# Side-chain choices in a minibinder against ribosomal protein bL21

The target is bacterial large ribosomal subunit protein bL21.

Target sequence: MHAVMETGGKQYRVTTGDVVQVEKCVGQVGDKVEIRSLLLLQDDQGVTVDPEQIKTAKVVGEILQQGRNRKVVVFKKKRRKNYRRTQGHRQAFTRLKILEIVK

Starting minibinder: DKYARSHVQTLRFTLELLLAEPGISTRRAIRILRMMYRRLQKKIRKIKSKRQRRRALRALRRAFKRFVREIRNA

All structures and binding effects here are computed rather than measured, so they may be mistaken.

## The target's V49 loop and the strands around Q11

The first variant, M35→Q in binder helix 2, leaves predicted affinity about where it was. Methionine lies against V49 and D50 in a target loop, whereas glutamine keeps only V49. The contact with D50 seems to be worth little, and the starting design stays in place.

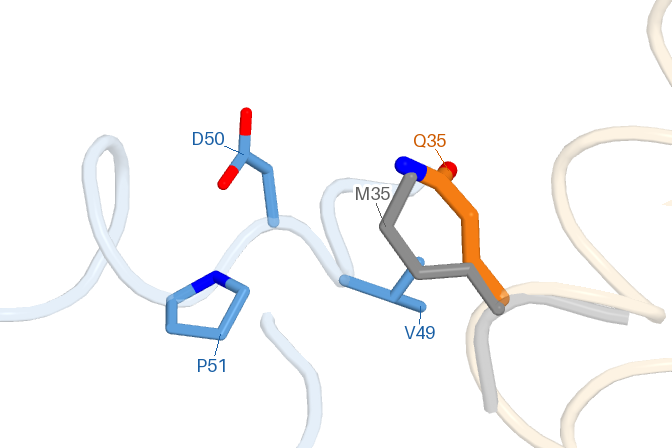
M35→Q beside target V49, D50 and P51, with the old side chain in gray, the new one in orange and target residues in blue. Dashes in these pictures mark polar contacts in a single prediction; the text goes by what most predictions agree on, which may be fewer bonds.

With F13→W in binder helix 1, predicted affinity rises sharply. Phenylalanine rests on the target's H2, V4 and R13. Tryptophan gives up H2, keeps V4 and R13, and extends over Q11 and Y12. The larger indole ring probably covers this stretch of strand more completely. W13 is carried forward in the best design so far.

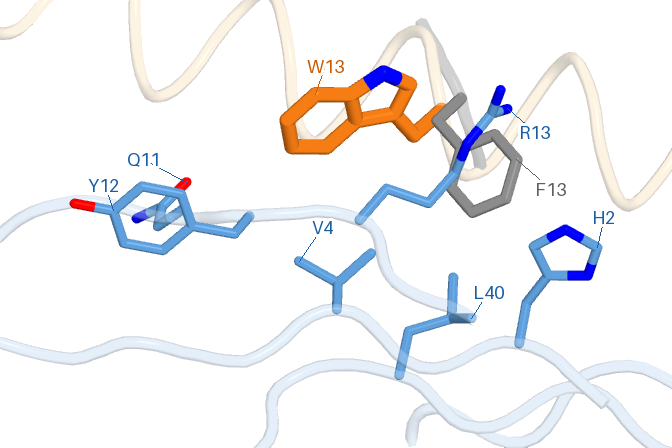
F13→W with target H2, V4, Q11, Y12, R13 and L40.

K43→V, in binder helix 2, is predicted to destabilize the complex severely. Lysine forms a salt bridge with target E6 and leans on target L39, while the short, neutral valine only grazes E6. Elsewhere, binder H7 gains a hydrogen bond to target Q11, and binder W13 loses its packing there. The missing charge pair is a likely cause, and lysine stays.

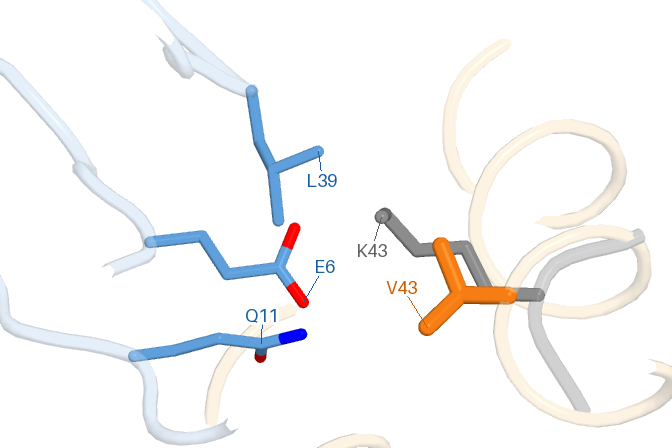
K43→V near target E6, Q11 and L39.

The modelled interface also deteriorates greatly with K43→Y. Tyrosine is long enough to lie against both E6 and L39 of the target, but it has no positive charge. Binder H7 and W13 change their contacts just as they do with valine. Reaching E6 is apparently no substitute for pairing with its charge.

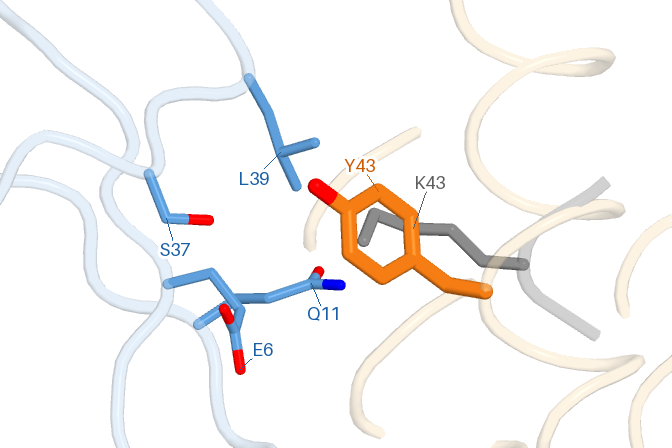
K43→Y with target E6, Q11, S37 and L39.

Predicted affinity falls with T10→S in binder helix 1. Both side chains hydrogen-bond to target Q11, and serine also sits snugly against it, so the contacts do not explain the loss. Threonine's extra methyl group may fill useful space, and T10 is retained.

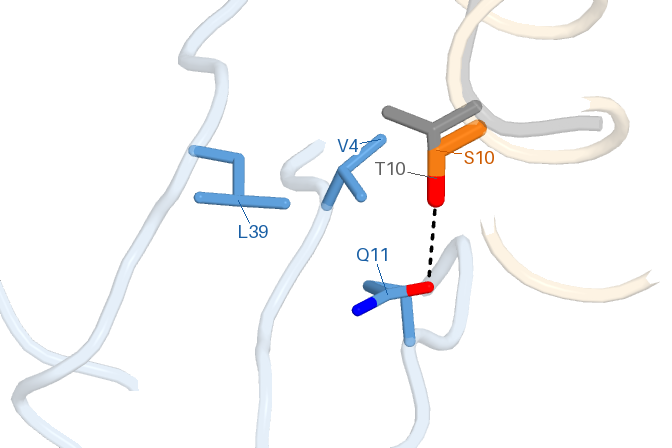
T10→S beside target V4, Q11 and L39.

M35→A makes no appreciable difference to predicted affinity. Alanine only brushes target V49, giving up methionine's closer fit against V49 and D50. Together with the glutamine variant, this suggests that binder position 35 touches the target without contributing much. Methionine remains.

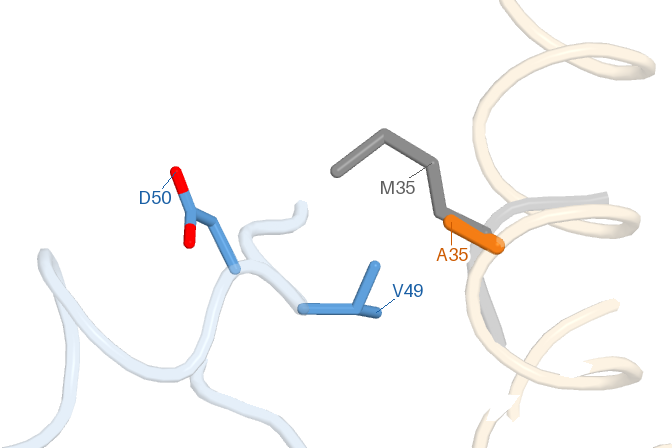
M35→A next to target V49 and D50.

## Binder helices 2 and 3

R28→T, in helix 2, leaves predicted affinity essentially level. Arginine makes only glancing contact with the target's Q45, G46 and V47, and threonine makes none that persists. There seems to be little to lose at this edge of the site, and the substitution is not adopted.

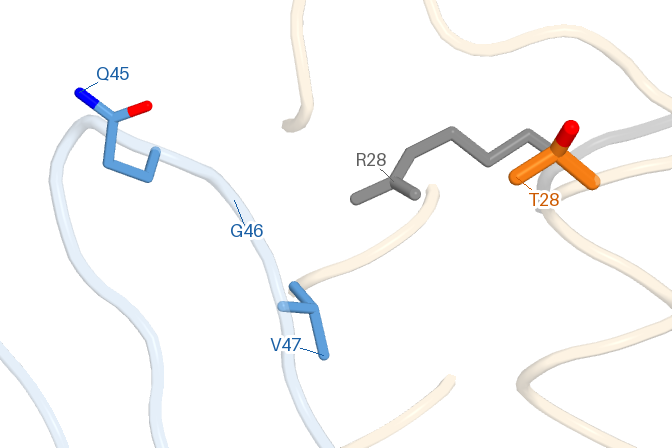
R28→T with target Q45, G46 and V47.

Further along helix 2, R39→Y is predicted to destabilize the complex. Arginine hydrogen-bonds to the backbone of target L38, L39 and V49, and lies against target L39 and P51. Tyrosine keeps only the packing with L39, and binder M35 loses touch with target D50. A guanidinium group can donate to several backbone carbonyls at once, which a phenol cannot, and this probably explains the preference for arginine.

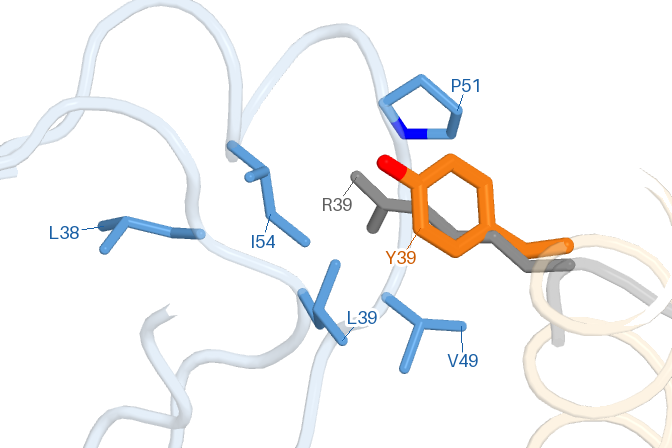
R39→Y among target L38, L39, V49, P51 and I54.

Predicted affinity holds steady with L60→V in helix 3. Neither side chain has a lasting contact with the target. The hydrogen bond from binder T10 to target Q11 disappears without evident cost, which suggests that this bond is not decisive. The best design so far keeps leucine.

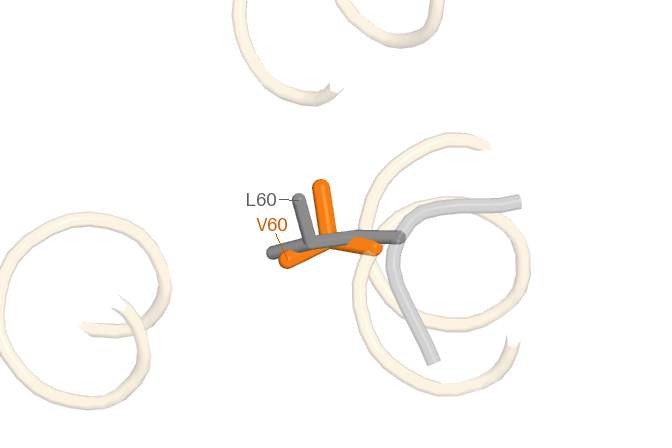
L60→V, with no target residue near enough to be drawn.

R28→K is likewise neutral for predicted binding. Lysine preserves the positive charge but loses arginine's faint contacts with target Q45, G46 and V47. Since threonine behaves the same way, charge appears unimportant here, and R28 stays.

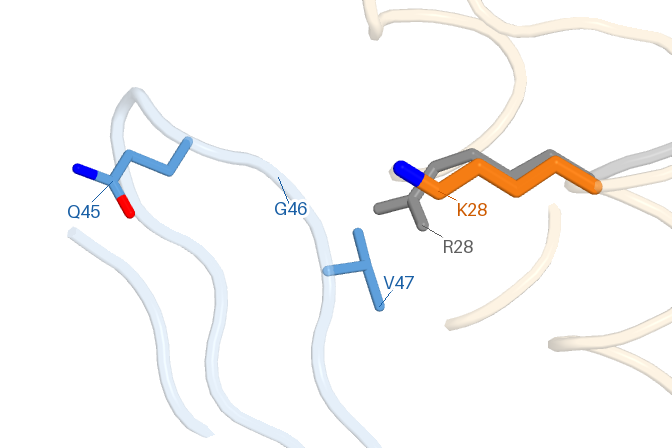
R28→K near target Q45, G46 and V47.

The modelled interface deteriorates with L40→H in binder helix 2. Leucine only skims target Q11, and histidine only skims target L39, but other contacts suffer. Binder T10 loses its hydrogen bond to target Q11, binder R39 its bond to the backbone of target L38, and binder K43 its packing with target L39. Leucine, which is kept, may help seat its neighbours in a way that a polar ring cannot.

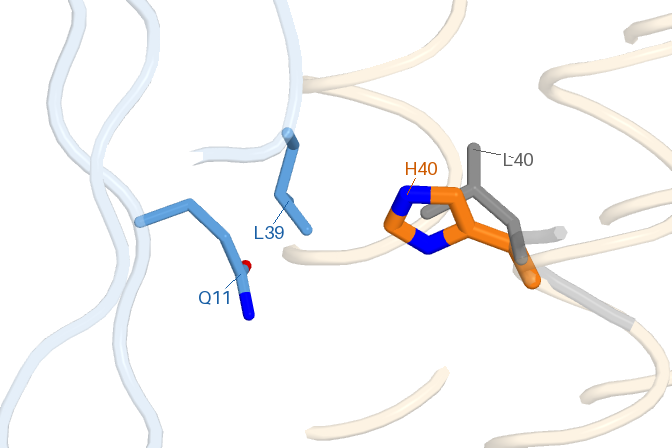
Binder L40→H with target Q11 and L39.

## Around target Q42 and G46

L17→R in binder helix 1 makes predicted affinity fall steeply. Leucine nestles against the target's H2, L40 and Q42. Arginine keeps contact with Q42 and adds a hydrogen bond to it, but abandons H2 and L40 and brings its positive charge close to target R13. Repulsion and lost hydrophobic packing plausibly outweigh the new bond.

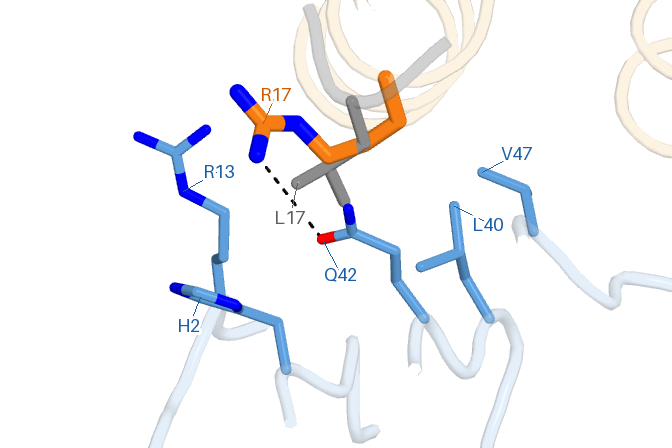
L17→R among target H2, R13, L40, Q42 and V47.

At the same position, L17→P is predicted to destabilize the complex, though less severely. Proline touches target Q42 and V47 but also loses H2 and L40, and binder W13 no longer rests on target Q11. Proline lacks a backbone amide hydrogen, so it may disturb the helix as well. Leucine is retained.

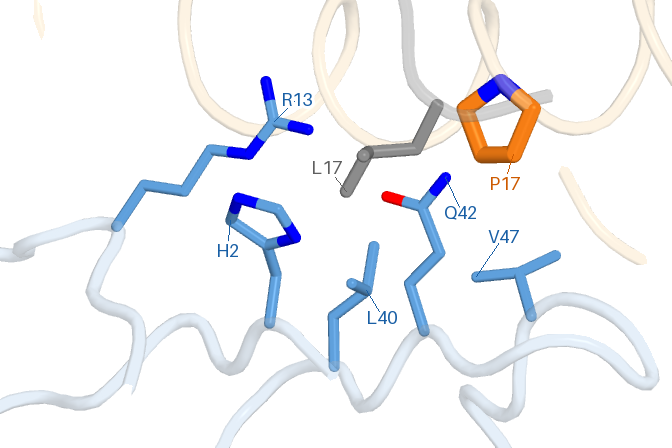
L17→P with target H2, R13, L40, Q42 and V47.

With E21→V, in the loop after binder helix 1, the modelled interface improves. Glutamate hardly engages target G46 and V47, whereas valine settles against G46, and binder I32 gains contact with target V47. Binder T10 loses its hydrogen bond to target Q11, and binder K43 its packing with target L39. Glycine leaves the strand backbone exposed, and a compact nonpolar group probably covers it better than a carboxylate does. V21 joins W13 in the best design so far.

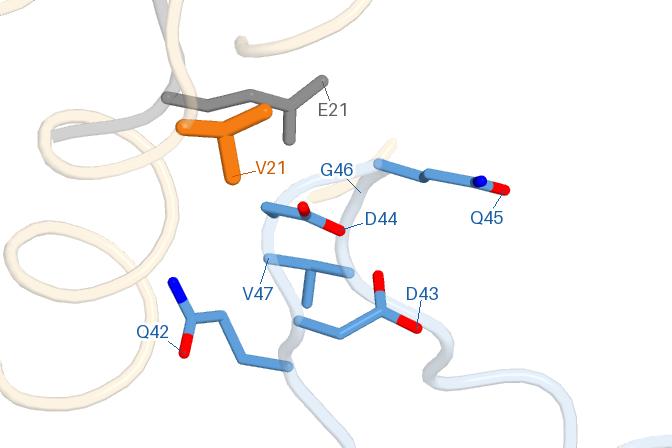
E21→V beside the target segment from Q42 to V47.

## The target strands carrying E6 and Q11

S6→M in binder helix 1 is predicted to stabilize the complex. Serine's hydrogen bond to target Q11 gives way to methionine lying along target K10 and Q11. The bond from binder T10 to target Q11 returns, as does the contact of binder K43 with target L39. Lysine and glutamine have nonpolar stems beneath their polar tips, and covering these may be worth more than an exposed hydrogen bond. M6 is carried forward.

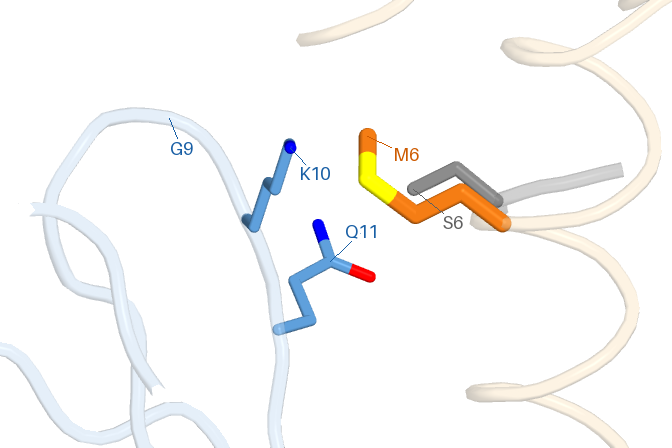
S6→M with target G9, K10 and Q11.

Against this updated design, predicted affinity falls with K43→W. Tryptophan makes contact with target E6 and L39 but cannot form lysine's salt bridge to E6. As with tyrosine, aromatic bulk seems unable to make up for the charge.

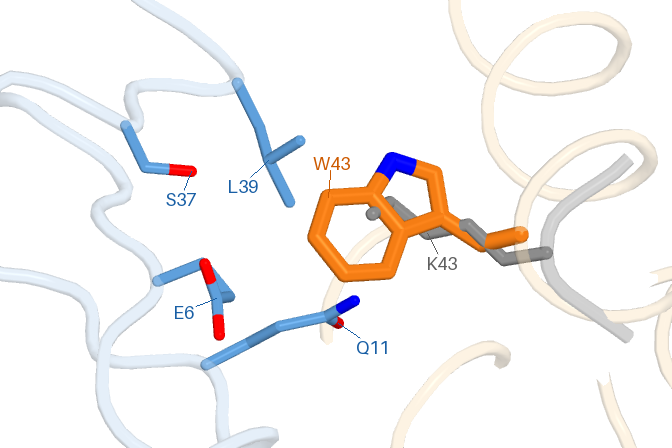
K43→W near target E6, Q11, S37 and L39.

W13→Q causes the modelled interface to deteriorate markedly. Where the indole spans target V4, Q11, Y12 and R13, glutamine holds only R13. Farther away, binder V21 loses target G46 and binder I32 loses target V47. The broad ring may therefore both cover its own patch and help position the rest of the binder. Tryptophan stays.

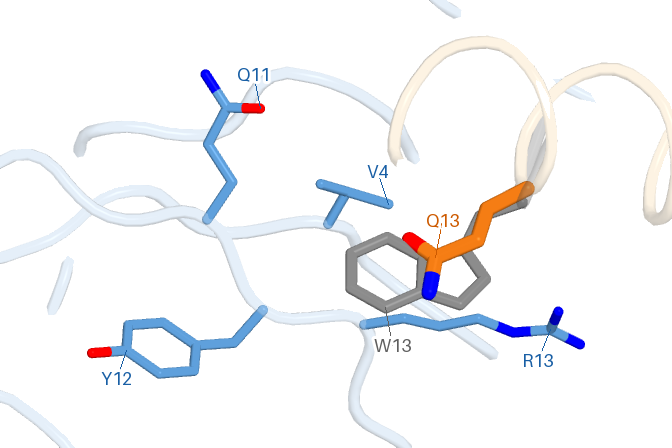
W13→Q with target V4, Q11, Y12 and R13.

Predicted affinity falls when binder helix 1 carries H7→S. Histidine has only a light contact with target Q11, and serine has no persistent contact at all. The neighbouring binder M6 also loses its packing with Q11, so histidine may act indirectly by supporting it. H7 is kept.

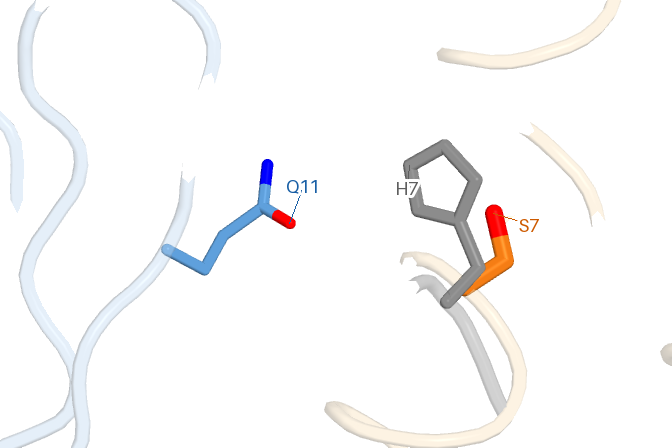
H7→S beside target Q11.

K43→A is predicted to destabilize the complex. Alanine loses both the salt bridge to target E6 and the packing with target L39. Binder P22 gains contact with target D44, while binder M6 loses target K10. Every replacement tried for K43 removes the salt bridge and fares worse, which points to the charge pair. The contacts do not explain why alanine and tryptophan cost less than valine and tyrosine, although the two pairs are tested in different backgrounds.

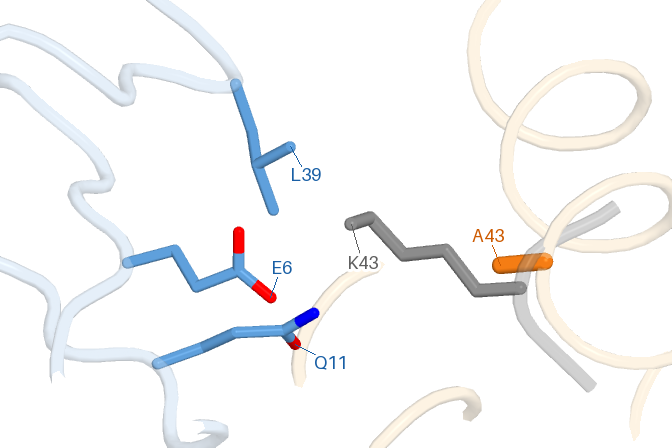
K43→A with target E6, Q11 and L39.

## The interface as a whole

The best design overall combines F13→W, E21→V and S6→M. Its predicted affinity is far above that of the start, and its interface is modelled with confidence.

Final sequence: DKYARMHVQTLRWTLELLLAVPGISTRRAIRILRMMYRRLQKKIRKIKSKRQRRRALRALRRAFKRFVREIRNA

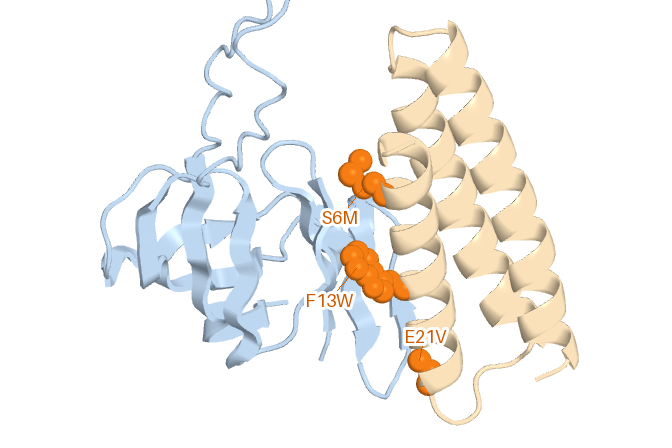
The whole final complex, with the target in pale blue, the binder in pale orange and the side chains that differ from the start as orange spheres.

On binder helix 1, the predictions favor a broad aromatic side chain at position 13, with tryptophan spanning target V4 and Q11 through R13. They prefer leucine at 17 against target L40 and Q42, methionine at 6 along target K10 and Q11, and valine at loop position 21 over target G46. Binder H7 and T10 both do better than serine.

On helix 2, they favor arginine at 39 to hydrogen-bond to the target backbone, lysine at 43 to pair with target E6, and leucine at 40, apparently as support. Binder T14, L18, I32 and M36 cover the target's hydrophobic L39, L40, V47 and V49, and binder E16 pairs with target R13, although no variant tests these positions. Binder positions 28, 35 and 60 tolerate the substitutions tried.

The predictions argue against a positive charge or a proline at binder position 17, a smaller polar side chain at 13, and trading the charged groups at 39 and 43 for neutral side chains, even ones that still reach the target.